# Fitting a Helical Minibinder to an Enterococcus YozE Domain

A protein surface that mixes hydrocarbon with charge poses two problems at once. A binder must cover the nonpolar groups, yet leave each charged group either a partner or access to water. The site considered here, on a YozE SAM-like domain-containing protein from Enterococcus, set phenylalanine, isoleucine and methionine among glutamates and a few basic side chains.

Target sequence: MQFKEFQEWLETNSTSKEVFLSKWSESQAEKNKKRQPKKRWDEKKVLRSGTEEWKRAVTGAYEKIKAQKGVPKFNGYQIWTDFIDEIGFVEMFDDSINELEFE

Starting minibinder, 79 residues: SVTRAVNLLVLAAQFLILYYAHLRRKGASEGAKERVRRLMRRALEEFKRLGREARRQGRGAVARSAERRARRVERALRQ

The two are predicted to dock like this:
């Protein structure tokens, strides 16, 4: 699969993006309490930075699966989704995101 | 930052644990399993280092996450 295809697939087949962004937003809200009022992050900045961090996490997962399966010219979607299913990737990815800490 | 390093390592270590379990179920060669175990041991040592760094920076929640993840890698290595 190509990266964009994988990212869309993962976001469709997992709720972990919402969990990730919620944890990020909570962390930034706590940091805002300690920031000077003029240095605080607004909702747009919080969402933008969280989306960037989410993309880094997805990129890491993509590169790991790519290292095992490559980017096949044919049947890449099936080859990747079969492998993901066989190893139980989505459940363990969701568990990892549920346990992340942002200080 | 130590937070980003721990979070990225969590995801990498998670994949290694999953892939090791997959190789065990498939009856993969000892050589294939040992290569993954070596990567898992490296991740374990890195979690310990990042945990110490997080504690030095006063980031207790991050340090506890790294320590929990180190224990998960240890348990998986005993499989």
């Amino acid at each position: 699969m190509q990266f964009k295809e994988f990212q869309e697939w993962l976001e469709t087949n997992s709720t972990s993006k919402e969990v990730f962004l919620s944890k990020w937003s909570e962390s930034q809200a706590e940091k805002n309490k300690k920031r000077q009022p003029k240095k605080r992050w607004d909702e747009k900045k919080v969402l933008r930075s969280g989306t960037e961090e989410w993309k880094r996490a997805v990129t890491g997962a993509y590169e790991k699966i790519k290292a095992q399966k490559g980017v096949p010219k044919f049947n890449g979607y099936q080859i990747w989704t079969d492998f993901i299913d066989e190893i139980g990737f989505v459940e363990m990815f969701d568990d990892s995101i549920n346990e992340l800490e942002f200080e | 930052s130590v937070t980003r390093a721990v979070n990225l390592l969590v995801l990498a270590a998670q994949f290694l644990i999953l892939y090791y379990a997959h190789l065990r179920r498939k009856g993969a060669s000892e050589g294939a399993k040992e290569r993954v175990r070596r990567l898992m041991r490296r991740a374990l040592e890195e979690f310990k280092r990042l945990g110490r760094e997080a504690r030095r920076q006063g980031r207790g929640a991050v340090a506890r996450s790294a320590e929990r993840r180190a224990r998960r890698v240890e348990r998986a290595l005993r499989q």

Each step made one edit to the incumbent, meaning the best design up to that point. All structures and outcomes were computed, and none was confirmed by experiment.

## The first helix and the nonpolar patch

Step 1 changed Arg25 to Trp in the binder's first helix and was predicted to be damaging. The arginine had only grazed target Glu86 and Ile87. The variant had no reliable bound arrangement, so its contacts offered no explanation, although a bulky indole may have suited this acidic edge less than a flexible cation did.

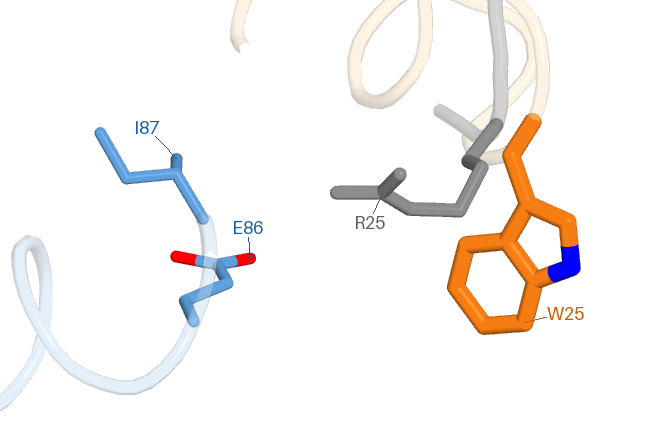
Binder Arg25 to Trp, with the old side chain in gray, the new one in orange, and target Glu86 and Ile87 in blue. Only one of the repeated predictions is pictured each time, with dashes for its possible hydrogen bonds; only those that persist from model to model count as bonds in the text.

Step 2, Phe15 to Ile in the same helix, gave a design predicted to bind worse. The ring had rested against target Lys64 and Phe89, whereas the isoleucine variant could not be placed with confidence. A shorter, branched side chain probably could not replace a broad aromatic face. The starting design remained the incumbent.

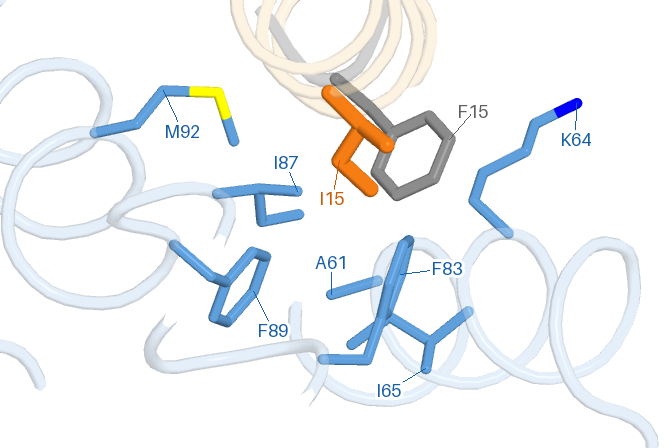
Binder Phe15 to Ile, with target residues including Lys64, Phe83, Phe89 and Met92.

## The charged margins of the site

In step 3, the edit was Arg59 to Leu, in a binder loop. It was predicted to be strongly advantageous and was carried forward. Both side chains merely brushed target Glu103, so the local contacts did not explain the gain. Elsewhere, binder Leu8 met target Arg56 and binder Leu11 met target Ile97, while binder Ala61 lost its packing against target Glu103. The first helix may have become better seated.

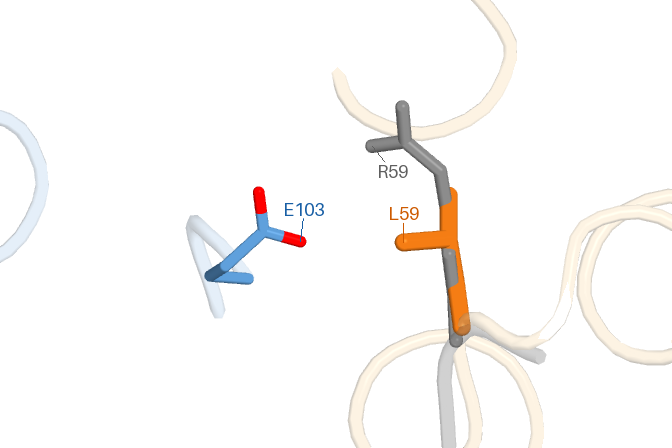
Binder Arg59 to Leu beside target Glu103.

Step 4 changed Arg4 to Ile, near the beginning of the first helix, and predicted binding became far worse. The arginine had formed a salt bridge with target Glu53 and lain against target Arg56 despite their like charges. Isoleucine scarcely reached the glutamate. The ion pair and packing apparently outweighed any repulsion between the arginines.

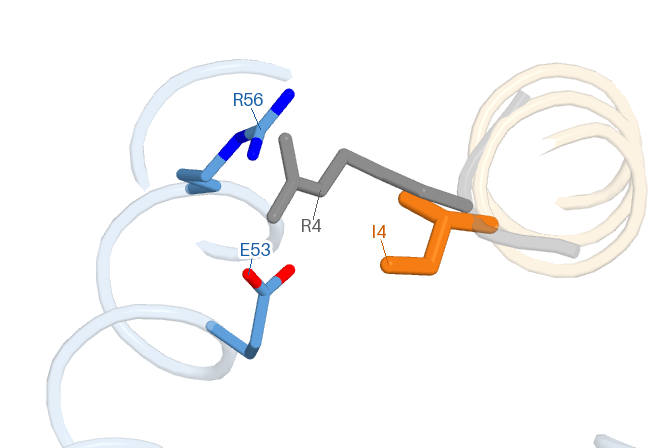
Binder Arg4 to Ile, with target Glu53 and Arg56.

Step 5, Ala61 to Arg in the binder's third helix, was predicted to be advantageous. Alanine had made only glancing contact with target Glu101 and Glu103, while the longer arginine formed a hydrogen bond to the backbone of Glu103. A positive charge plausibly also suited this acidic end of the target. The incumbent now carried Leu59 and Arg61.

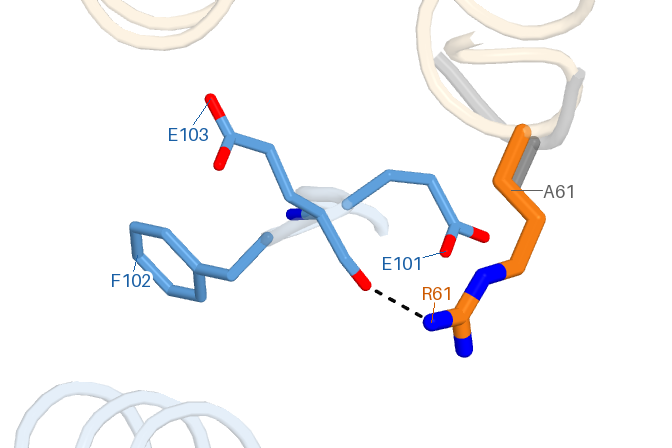
Binder Ala61 to Arg near target Glu101, Phe102 and Glu103.

## The middle of the binding face

Step 6 changed Phe15 to Tyr and was predicted to be tolerated, with essentially no change. In the incumbent, this phenylalanine touched target Lys64, Gln68, Phe83 and Phe89. Tyrosine kept the contacts with Lys64 and Phe89, suggesting that the ring supplied what mattered and the hydroxyl brought no net benefit. Phenylalanine was retained.

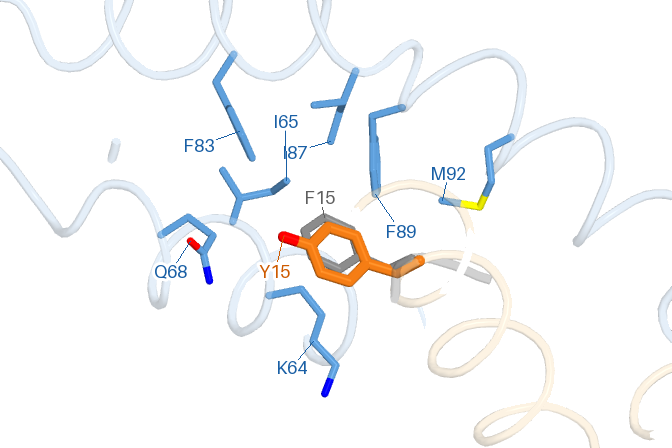
Binder Phe15 to Tyr, with target residues including Lys64, Gln68, Phe83 and Phe89.

For step 7, Gln14 to Tyr in the first helix, the prediction was much worse binding. Glutamine had leaned on target Met92. Tyrosine kept that contact, reached target Ser96 and hydrogen-bonded to target Glu99. Other contacts shifted, however: binder Asn7 lost its hydrogen bond to the backbone of target Glu101, and binder Val10 exchanged target Leu100 for Ser96. The larger side chain may have gained its contacts by displacing the helix.

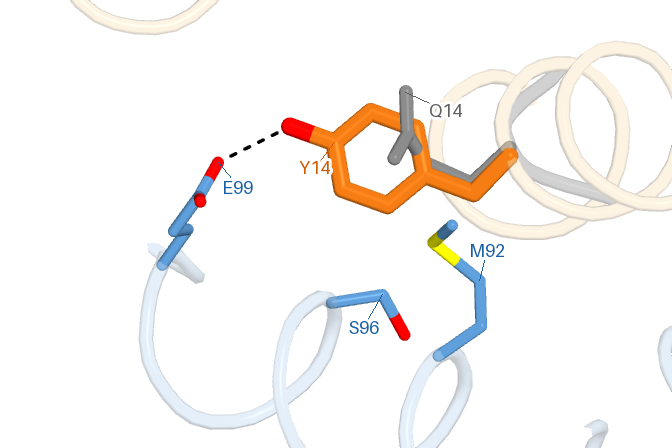
Binder Gln14 to Tyr among target Met92, Ser96 and Glu99.

Step 8, Phe15 to Arg, was predicted to be severely damaging. The ring's packing against target Lys64, Gln68, Phe83 and Phe89 gave way to a complex with no dependable geometry. A cation would be costly to bury among phenylalanines and beside a lysine. Taken with the isoleucine and tyrosine variants, this suggested a preference for an uncharged aromatic ring.

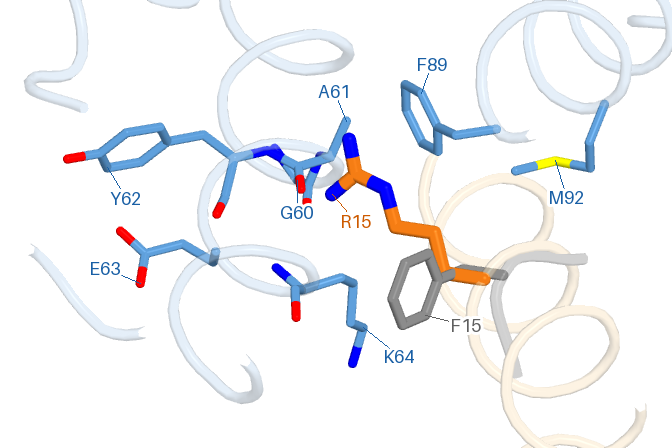
Binder Phe15 to Arg, superimposed on the earlier design's pose, with target residues including Lys64, Phe89 and Met92.

Step 9 changed Leu18 to His, one helical turn farther along, and the variant was predicted to bind far worse. Leucine had covered target Ile87 and Met92, but histidine held only the methionine. Losses elsewhere included the salt bridge between binder Lys26 and target Glu86. A polar imidazole was probably a poor match for these nonpolar partners.

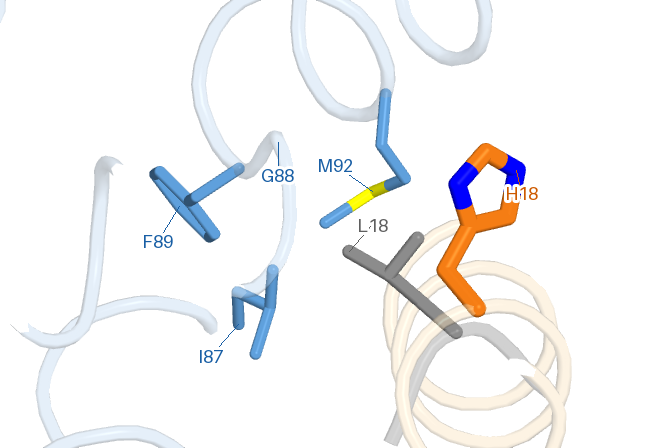
Binder Leu18 to His, with target Ile87, Gly88, Phe89 and Met92.

## The polar rim

In step 10, His22 to Ser in the first helix was predicted to be damaging. Histidine had lain across target Glu86 and Ile87. Serine instead hydrogen-bonded to Glu86, and binder Arg25 gained a bond to that residue's backbone. Such bonds compete with water, and here they seemingly did not repay the lost packing of the ring.

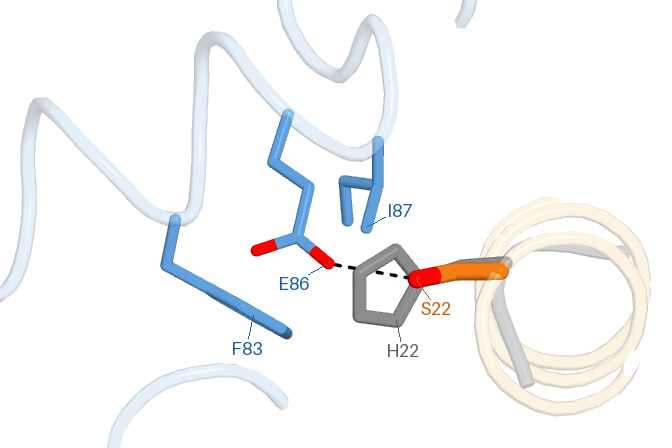
Binder His22 to Ser near target Phe83, Glu86 and Ile87.

Step 11 changed Arg68 to His in the third helix, with a large predicted loss of binding. Arginine had only skimmed target Glu101, and histidine found no consistent partner. Binder Leu11 also parted from target Ile97. These small changes hardly accounted for the result, though weaker attraction to the acidic surface may have contributed.

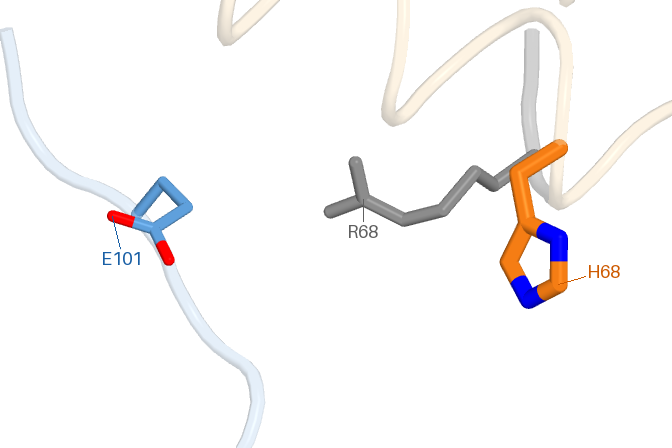
Binder Arg68 to His beside target Glu101.

Step 12, Arg72 to Tyr on the next turn of that helix, was predicted to be highly damaging. The arginine's salt bridge with target Glu99 was reduced to a marginal contact. The likely cause was that a neutral phenol could not balance the carboxylate's charge.

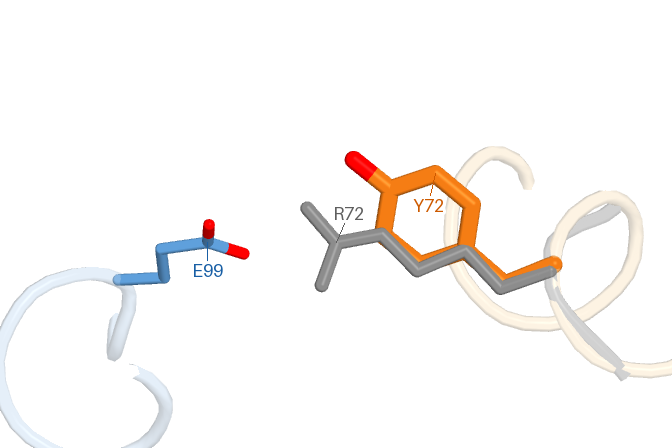
Binder Arg72 to Tyr beside target Glu99.

With Tyr19 to Ile in the first helix, step 13 produced a design expected to bind much worse. Tyrosine had packed against target Gln68 and Phe83 and hydrogen-bonded to the glutamine. Isoleucine kept only the packing on Gln68, and binder Arg4, Leu8 and Val10 also lost contacts. The ring and hydroxyl together may have helped position the whole helix.

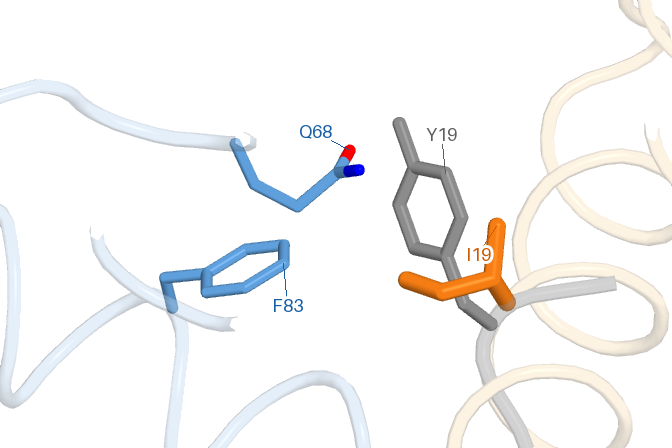
Binder Tyr19 to Ile, with target Gln68 and Phe83.

Step 14 changed Lys26 to Arg, late in the first helix, and was predicted to be damaging. Lysine had formed a salt bridge with target Glu86, whereas arginine made no lasting contact with the target. Since the charge was unchanged, the pairing probably depended on side-chain length and shape.

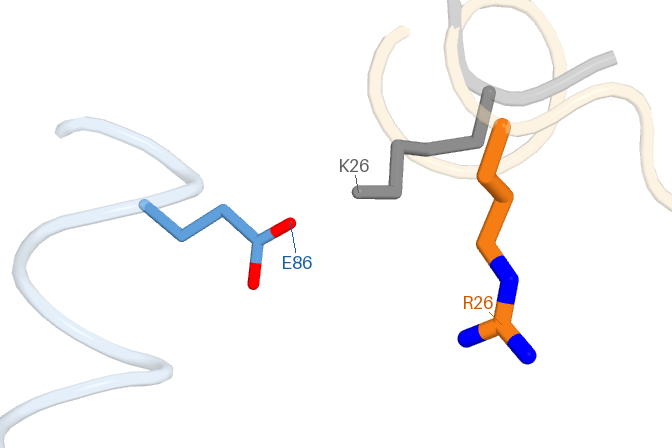
Binder Lys26 to Arg beside target Glu86.

In step 15, Tyr19 to Asn led to far worse predicted binding. Tyrosine had engaged target Gln68 and Phe83, but the variant yielded no trustworthy complex to inspect. Asparagine can form hydrogen bonds and isoleucine offers a nonpolar surface, yet neither sufficed, which suggested that this position needed tyrosine's reach and ring.

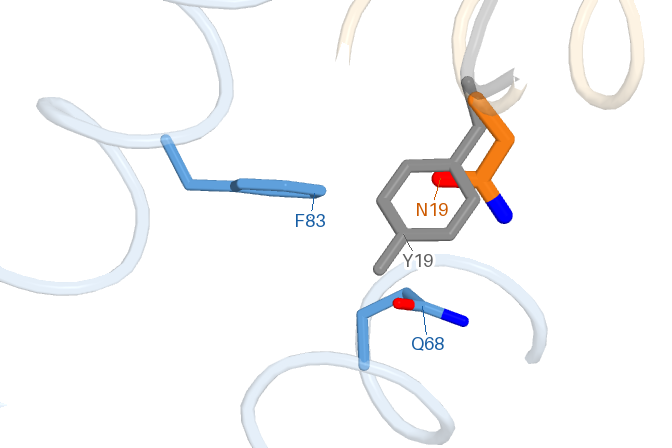
Binder Tyr19 to Asn, with target Gln68 and Phe83.

Step 16 changed Leu16 to Asp in the first helix. The variant was predicted to bind better and became the incumbent. Leucine had lacked a regular partner on the target, while aspartate formed a salt bridge with target Lys64. Binder Arg61 also settled against target Glu101. The edit plausibly complemented the charge of a lysine that binder Phe15 already packed against.

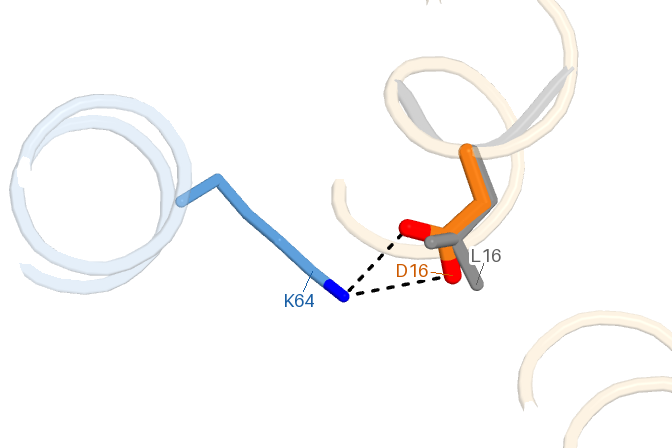
Binder Leu16 to Asp beside target Lys64.

## The interface as a whole

The best design combined Leu16 to Asp, Arg59 to Leu and Ala61 to Arg. It was predicted to bind far better than the starting design, and its interface was modelled with confidence.

Final sequence: SVTRAVNLLVLAAQFDILYYAHLRRKGASEGAKERVRRLMRRALEEFKRLGREARRQGLGRVARSAERRARRVERALRQ

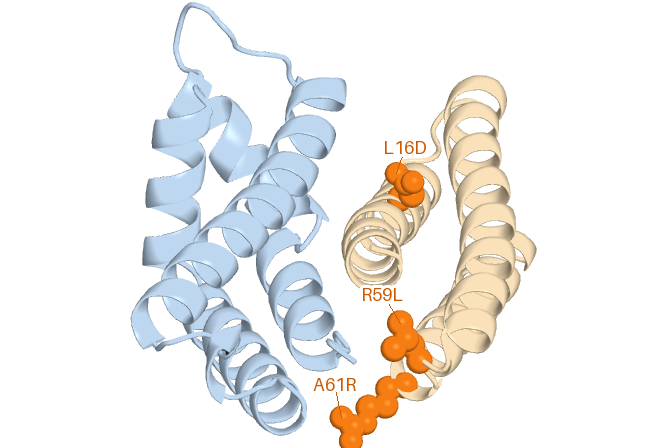
The final complex, with the target in pale blue, the binder in pale orange, and the side chains that differ from the start as orange spheres.

The predictions favored a first helix that laid uncharged side chains over the target's nonpolar patch: an aromatic ring at binder position 15, leucine at 18 and tyrosine at 19, flanked by glutamine at 14 and histidine at 22. Binder Leu11 also packed into this region, although it was never varied.

Around that center, they favored matched charges, pairing binder Arg4, Asp16, Lys26 and Arg72 with target Glu53, Lys64, Glu86 and Glu99, respectively. Near the target's acidic tail, arginine was preferred at binder positions 61 and 68, but leucine at 59, so positive charge had to be judged position by position.

The edits to avoid, according to these predictions, were those that removed the central rings, placed polar groups on the nonpolar patch, broke salt bridges, or put bulky aromatics at binder positions 14 and 25. A new hydrogen bond did not improve predicted binding in the steps where it came at the expense of existing packing.